A binding site that mixes aromatic rings with charged groups and polar loops poses a chemical problem: a partner must cover the greasy surfaces while still satisfying the polar atoms between them. Here the site belongs to a NUDIX family hydrolase from Solobacterium, and the partner is a 74-residue minibinder. All structures and binding effects below come from computer modelling, and none is measured.

Target sequence: MQYNHHVSVSGLIVNENDEVLLVKNAFRGWECPTGFVAEHESLQNALERIIFDETGVNVTILDLVGINKDLTFNNVNVDFICKYESGELVANGSSQEVKWVNKMDAKLMVKDALVHEMLQNMLYYRGKVGCWNFKKNPFEMIEKDVYPKI

Starting binder: MIKVKKKHVNAIIYKKDGKYILNLIIKKTGEKPEYKTHEVISADHVEFLLAAYGIKDYKEILAVVEAFKEVASQ

This is the structural model for those sequences.
């Protein structure tokens, strides 16, 4: 039994026009900015670095809204909601395109089933933190909890 | 067996005993190379591992993913 895990972070970034920021991933399509946390790096620093590296924008992190486990790839993903602060959009080598979109369009543009579920959870955040466990190959939602229970 | 050589990653993909094996050399400027070996189960598992090891250029990732697909189709 091994205890090593990958850790990733994702952010739903909202601007003053109530738009959200999506990146086009070459393999998964449109999604929220996401990436891996390095050794000795805090979750918040990783998220700020990843968002800037992928999109050119600076953010303030507002809420932690999900902690999810990929049981197949052994990854813990943490979802945040962020406020846009500054910066002009720049796509880089990890993403094909970066775009501000309204929330309805974001729901239509995201095609990957898991990514769509995560986007919905972030868009409809009401102060409870999601705790999801899922498998891949094929995708299967195993548990879909929220906390606190009361 | 397929070998891929790119700026930030070298990969060897092969089938052994009914399993797919991915050998990686992760190359970072000014650092020692990192050597990784994984059993892989799918193209998206290959993509996941490369991203997790810090490979950011999607063209490099795609080259390794396509090599896996080639091995898996044999």
């Amino acid at each position: 039994m091994q205890y090593n895990h990958h850790v990733s972070v994702s952010g739903l970034i909202v601007n003053e026009n109530d738009e959200v920021l999506l990146v086009k991933n070459a393999f998964r399509g449109w999604e929220c900015p996401t990436g891996f946390v390095a050794e000795h790096e805090s979750l918040q620093n990783a998220l700020e670095r990843i968002i800037f590296d992928e999109t050119g924008v600076n953010v303030t992190i507002l809420d932690l809204v999900g902690i999810n486990k990929d049981l197949t790839f052994n990854n813990v993903n943490v979802d945040f909601i962020c406020k846009y602060e500054s910066g002009e959009l720049v796509a880089n080598g990890s993403s094909q395109e970066v775009k501000w979109v309204n929330k309805m369009d974001a729901k239509l543009m995201v095609k990957d089933a898991l990514v769509h579920e995560m986007l919905q959870n972030m868009l409809y955040y009401r102060g409870k933190v999601g705790c999801w466990n899922f498998k891949k190959n094929p995708f299967e939602m195993i548990e879909k909890d929220v906390y606190p229970k009361i | 067996m397929i070998k891929v050589k790119k700026k930030h990653v070298n990969a060897i993909i092969y089938k052994k005993d009914g399993k797919y094996i991915l050998n990686l050399i992760i190359k970072k400027t000014g650092e020692k190379p990192e050597y990784k070996t994984h059993e892989v189960i799918s193209a998206d598992h290959v993509e996941f591992l490369l991203a997790a090891y810090g490979i950011k250029d999607y063209k490099e990732i795609l080259a390794v993913v396509e090599a896996f697909k080639e091995v898996a189709s044999q």

The binder's first helix lies against the target's Phe73, Phe36 and His6, while its second meets Phe27 and a loop around Gly93. Each trial is compared with the reference, the best design so far.

Trial 1 swaps tyrosine 58 to tryptophan in the binder's second helix. Tyr58 rests on the target's Ala26 and Gln96 and forms a backbone hydrogen bond with Gly93. The modelled interface improves, and this variant becomes the reference. Trp58 keeps those contacts and also lies against Gly93, Ser94 and Ser95, while the binder's Val65 reaches the target's Phe27. The broader indole ring probably covers this loop more fully.

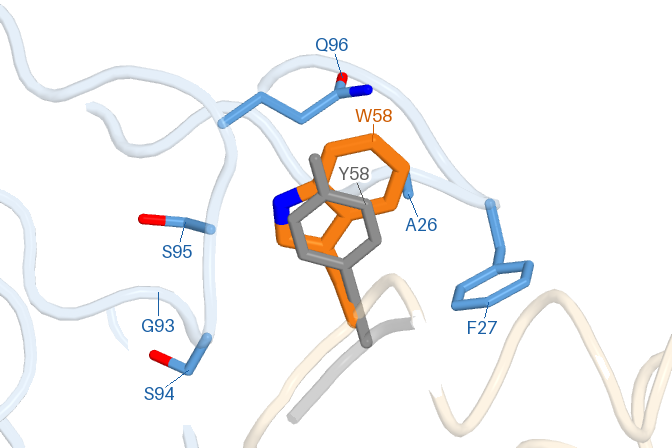
Tyrosine 58 to tryptophan beside the target's Ala26 and Gly93 to Gln96, with the old side chain gray, the new one orange and target residues blue. These views use one predicted model apiece and draw its polar contacts as dashes; only those that persist from model to model count as bonds in the text.

Trial 2 changes alanine 52 to methionine in the first helix, where the alanine touches the target's Phe36. The variant is predicted to bind more weakly. Met52 reaches His6 as well, but the salt bridge between the binder's Lys56 and the target's Asp53 disappears. The longer side chain may disturb the fit nearby.

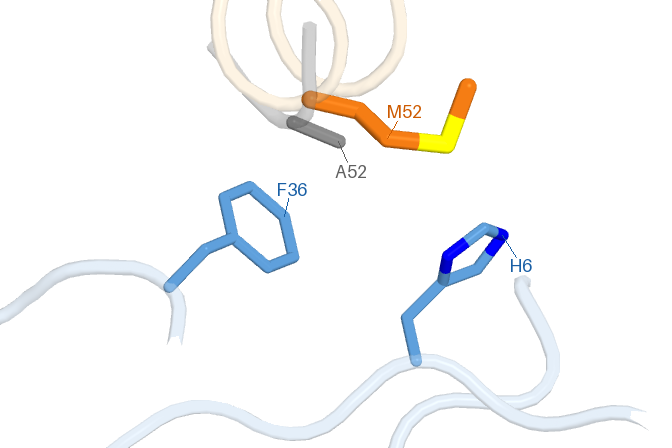
Alanine 52 to methionine, with the target's His6 and Phe36.

Trial 3 swaps serine 73 to alanine, at a second-helix position with no lasting target contact. Predicted binding is essentially unchanged, so the reference stays. Ala73 is also out of reach, and Trp58 loses its contact with the target's Ser95 at no evident cost.

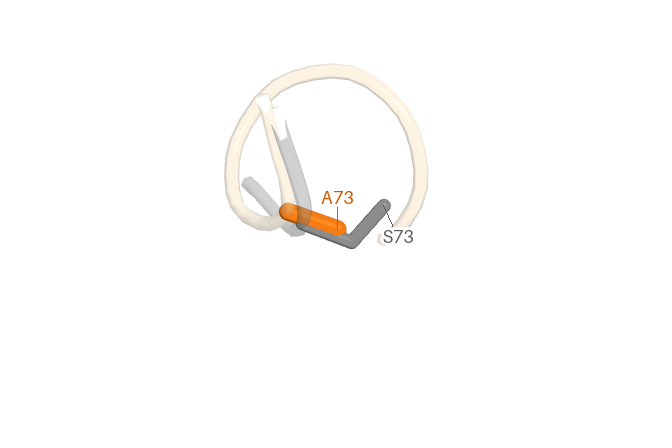
Serine 73 to alanine, with no target residue close enough to draw.

Trial 4 combines serine 42 to glutamine, histidine 45 to phenylalanine and alanine 52 to glycine. Ser42, in the loop before the first helix, hydrogen bonds to the target's Asn137; His45 leans on Phe73, and Ala52 on Phe36. The modelled interface deteriorates sharply. The variant cannot be placed reliably on the target, so its contacts are unknown and no single swap can be blamed.

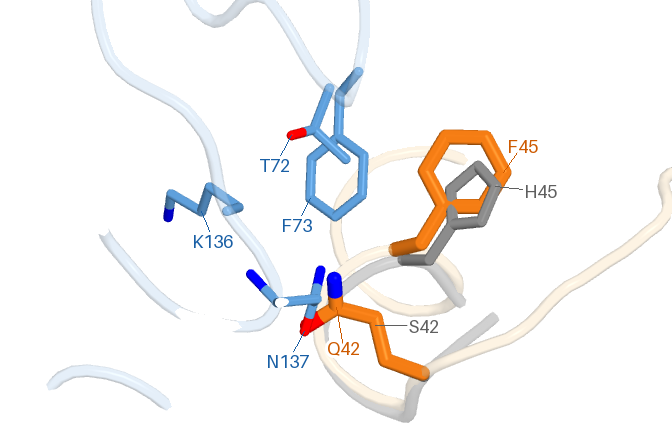
Serine 42 to glutamine and histidine 45 to phenylalanine, overlaid on the reference pose near the target's Phe73 and Asn137.

Trial 5 swaps glutamate 47 to arginine, alanine 51 to aspartate and lysine 56 to methionine. Glu47 touches the target's Phe27 and pairs with Arg28, Ala51 touches Phe36, and Lys56, in the loop between the helices, pairs with Asp53 close to the like-charged Arg49. The variant is predicted to bind far worse. Asp51 takes over the bridge to Arg28, but Met56, now touching Ser94, cannot pair with Asp53, and Trp58 loses its Gly93 hydrogen bond and its contacts with Ser94 and Ser95. The loosened loop contact and a charged group against Phe36 may both contribute.

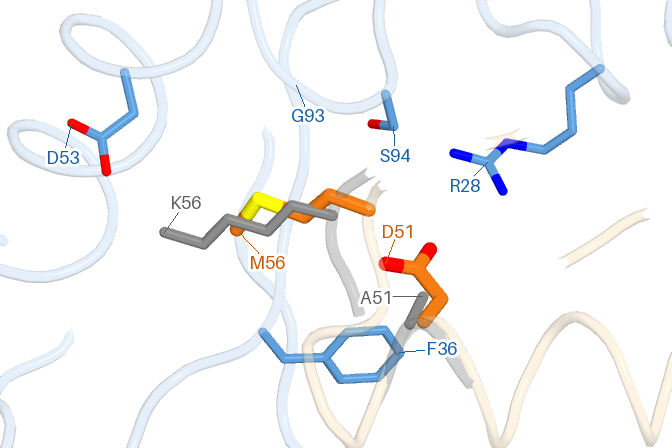
Lysine 56 to methionine and alanine 51 to aspartate, with the target's Arg28, Phe36, Asp53 and Ser94.

Trial 6 changes phenylalanine 68 to tyrosine, at a second-helix position that does not engage the target. The two designs perform alike in silico, and the swap is dropped. The added hydroxyl finds no target partner.

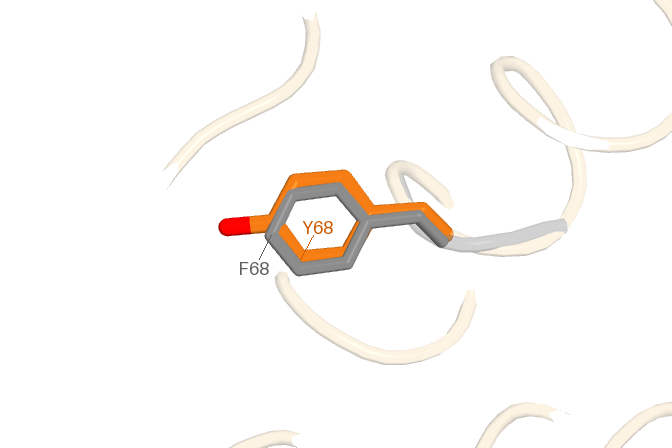
Phenylalanine 68 to tyrosine, with no target residue in range.

Trial 7 swaps aspartate 57 to glutamate in the loop between the helices, where Asp57 only grazes the target's Gly93. Expected affinity holds steady, as does the reference. Glu57 is just as peripheral, and a new backbone hydrogen bond between the binder's Lys56 and the target's Ser94 brings no clear benefit.

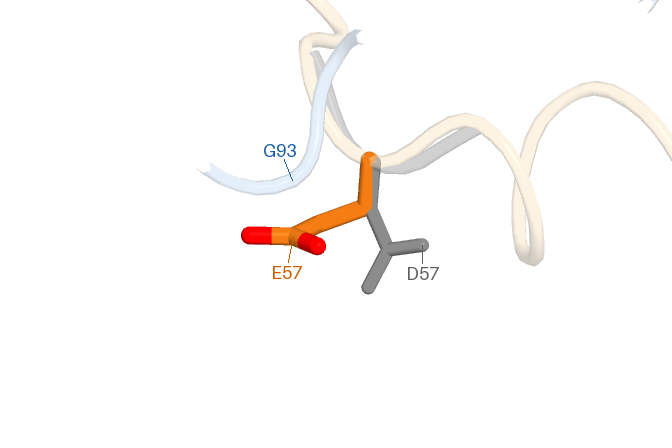
Aspartate 57 to glutamate beside the target's Gly93.

Trial 8 combines phenylalanine 48 to methionine, lysine 56 to histidine and leucine 62 to tyrosine. Phe48 sits in the first helix among the target's His6, Phe36, Phe73 and Asn75; Lys56 pairs with Asp53, and Leu62 lies on Phe27. The variant underperforms badly in silico, with no dependable binding arrangement. Altering the aromatic cluster, a salt bridge and the Phe27 contact together may remove too much support.

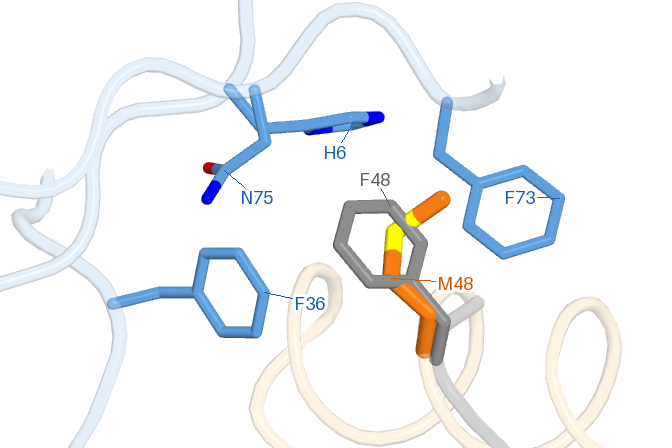
Phenylalanine 48 to methionine among the target's His6, Phe36, Phe73 and Asn75.

Trial 9 swaps histidine 45 to lysine, tryptophan 58 to tyrosine and isoleucine 61 to serine. These residues touch the target's Phe73, the Gly93 loop and Phe27, respectively. The combination is expected to reduce affinity. Lys45 and Ser61 keep their partners and the binder's Lys56 gains a backbone hydrogen bond to Ser94, but Tyr58 no longer packs against Gly93, though it still bonds to it. The smaller ring is a plausible cause, given trial 1, but the other swaps may share the cost.

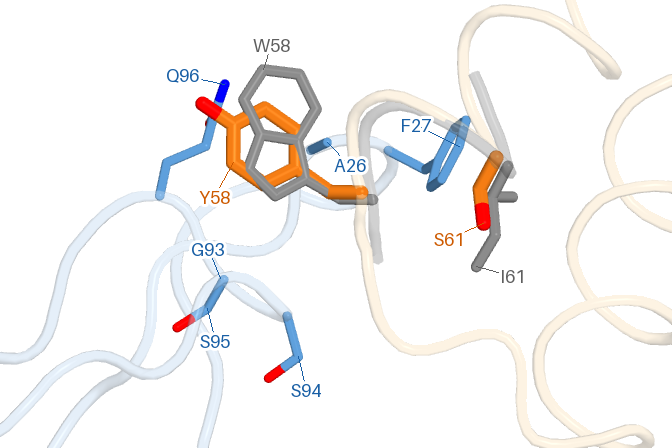
Tryptophan 58 to tyrosine and isoleucine 61 to serine, with the target's Phe27 and Gly93 to Gln96.

Trial 10 swaps histidine 38 to aspartate, alanine 43 to glycine and isoleucine 61 to lysine. His38, in a strand, and Ala43, in the first helix, make no sustained target contact, while Ile61 rests on Phe27. The variant is predicted to bind more tightly and becomes the reference, carrying all three swaps forward. Asp38 and Gly43 remain clear of the target, Lys61 still lies on Phe27, and the binder's Ala52 now touches His6. Lysine can lay its hydrocarbon stem on a ring while leaving its charge in water, but the contacts do not show which swap helps.

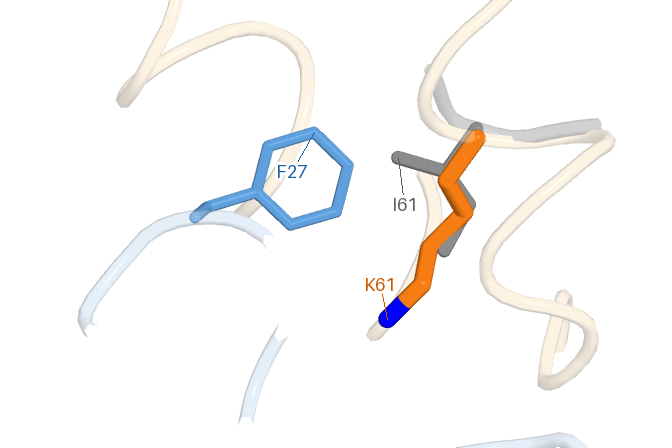
Isoleucine 61 to lysine beside the target's Phe27.

Trial 11 changes alanine 51 to tyrosine, where the alanine's methyl group meets the target's Phe36. The modelled interface deteriorates. Tyr51 touches Gly35 and Phe36 and hydrogen bonds to Glu54 and the Thr34 backbone, yet the binder's Ala52 loses His6 and Lys56 loses Asp53. As at position 52, added bulk seems to win local contacts at the expense of neighbouring ones.

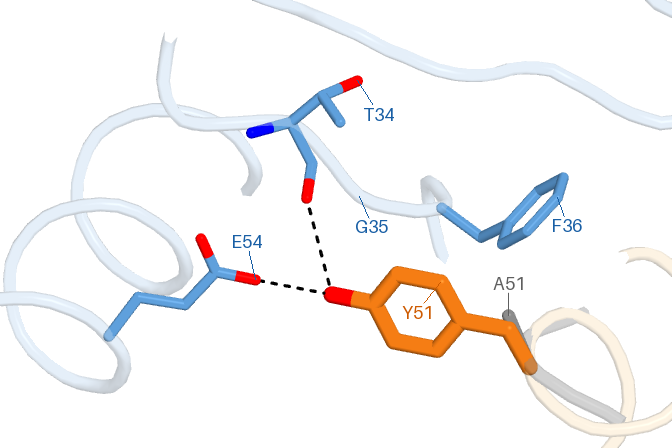
Alanine 51 to tyrosine, with the target's Thr34, Gly35, Phe36 and Glu54.

Trial 12 tests aspartate 57 to glutamate in the current reference, where Asp57 still only brushes the target's Gly93. Predicted binding stays level, and the swap is not kept. Glu57 now rests on Gly93, but this edge contact apparently adds little.

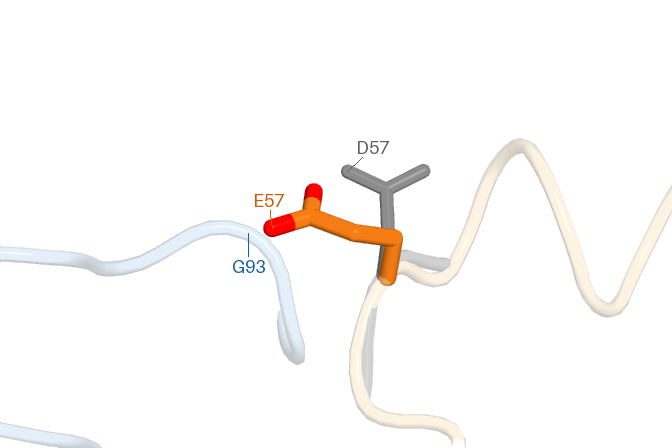
Aspartate 57 to glutamate next to the target's Gly93.

Trial 13 swaps alanine 51 to glycine, removing the methyl group that touches the target's Phe36. The variant matches the reference in silico without replacing it. Gly51 hardly reaches the ring, which suggests that smallness matters more here than the contact itself.

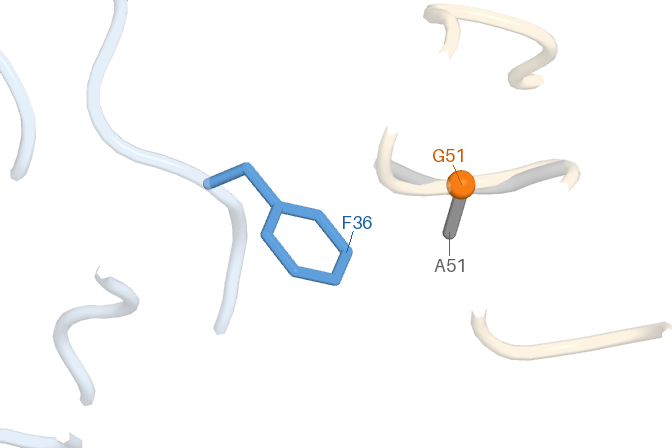
Alanine 51 to glycine beside the target's Phe36.

Trial 14 combines glutamate 47 to aspartate, aspartate 57 to asparagine and leucine 62 to phenylalanine. Glu47 and Leu62 both touch the target's Phe27, Glu47 also pairs with Arg28, and Asp57 skims Gly93. The variant is predicted to bind worse. Asp47 keeps its bridge and Asn57 stays marginal, but positions 47, 61 and 62 all leave Phe27, with Phe62 only brushing Ala26. The binder's Asp44 trades its Asn137 hydrogen bond for a Lys136 salt bridge and contact with Phe27. Poorer coverage of that ring is a likely cost.

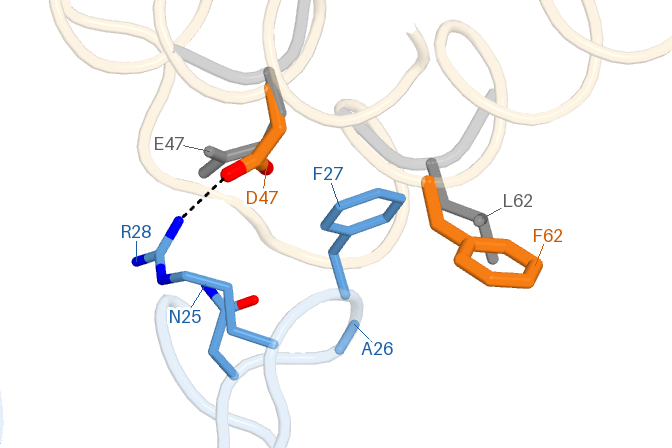
Glutamate 47 to aspartate and leucine 62 to phenylalanine, with the target's Asn25 to Arg28.

Trial 15 swaps aspartate 44 to isoleucine near the start of the first helix. Asp44 touches the target's Phe73 and hydrogen bonds to Asn137. The swap is expected to reduce affinity greatly. Ile44 still meets Phe73 but loses the hydrogen bond, so hydrophobic contact apparently cannot replace the carboxylate, which may also stabilize the helix's first turn.

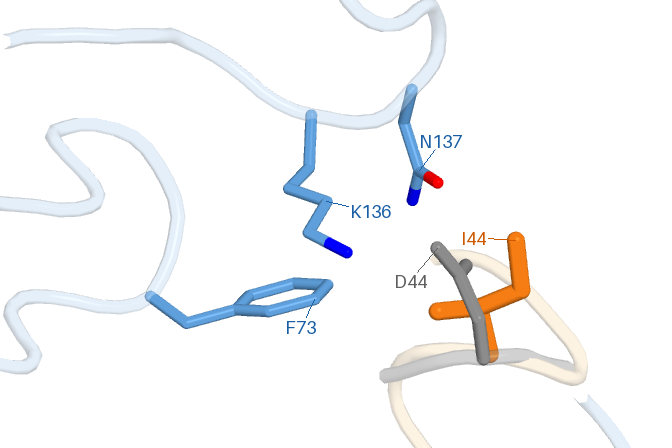
Aspartate 44 to isoleucine, with the target's Phe73, Lys136 and Asn137.

Trial 16 changes histidine 45 to valine, replacing the ring that leans on the target's Phe73. The variant is predicted to bind much more weakly. Val45 still touches Phe73, but the binder's Asp44 loses that ring and Ala52 loses His6. Changes at both ends suggest that histidine helps seat the whole helix.

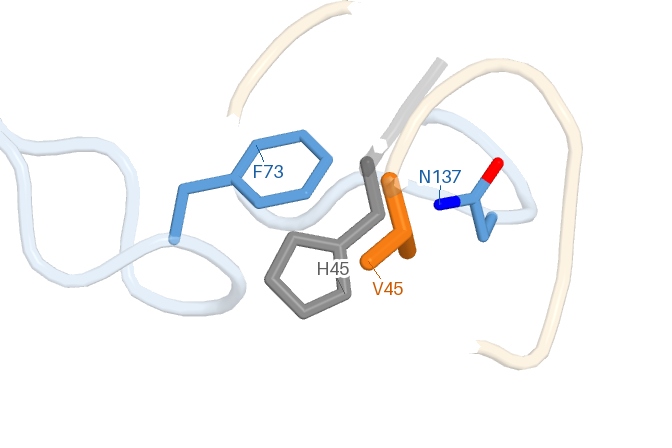
Histidine 45 to valine, with the target's Phe73 and Asn137.

Trial 17 swaps lysine 61 to arginine, where Lys61 lies on the target's Phe27. The modelled interface is about as good as before, and lysine stays. Arg61 leaves the ring to hydrogen bond with the Ser94 backbone, while the binder's Glu47 exchanges its Arg28 bridge for a hydrogen bond to Asn25. Gains and losses appear to cancel.

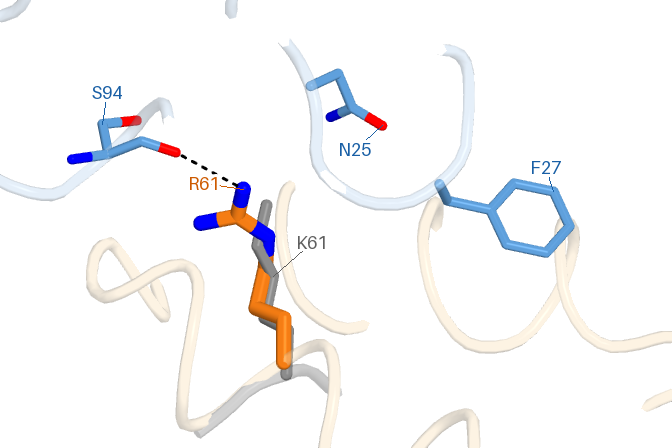
Lysine 61 to arginine, with the target's Asn25, Phe27 and Ser94.

Trial 18 combines isoleucine 2 to valine, asparagine 23 to glutamate and phenylalanine 48 to methionine. The first two sit in strands without persistent target contact, while Phe48 meets His6, Phe36, Phe73 and Asn75. The variant underperforms in silico. Val2 and Glu23 stay off the interface, and Met48 keeps the aromatic partners but loses Asn75. A flexible chain probably fills this space less well than a flat ring, though the swap is not tested alone.

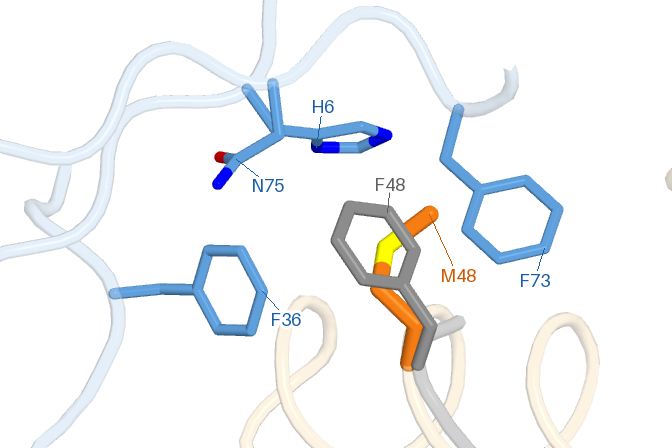
Phenylalanine 48 to methionine, surrounded by the target's His6, Phe36, Phe73 and Asn75.

The best design is the reference from trial 10, which differs from the start by Asp38, Gly43, Trp58 and Lys61. It is predicted to bind far better than the starting binder, with a confidently modelled interface.

Final binder: MIKVKKKHVNAIIYKKDGKYILNLIIKKTGEKPEYKTDEVISGDHVEFLLAAYGIKDWKEKLAVVEAFKEVASQ

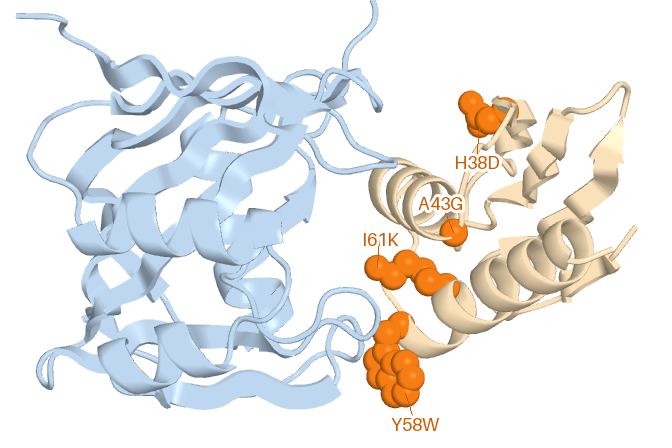
The final complex, with the target pale blue, the binder pale orange and the side chains that differ from the start as orange spheres.

Against this target, the predictions favor a broad tryptophan at binder position 58, covering the target's Gly93 loop. At the other end of the site they favor Asp44, hydrogen bonded to Asn137, and His45 against Phe73; branched hydrophobic replacements are costly at both. Phenylalanine appears to suit position 48, amid the target's aromatic rings, while positions 51 and 52 beside Phe36 are best kept small.

The evidence is less direct for keeping Glu47, Leu62 and Val65 around the target's Phe27 and for preserving the bridge from Lys56 to Asp53. Position 61 accepts lysine or arginine, and conservative swaps at 57, 68 and 73 make little predicted difference. Above all, the predictions argue against bulky additions along the first helix that gain contacts of their own while breaking those of their neighbours.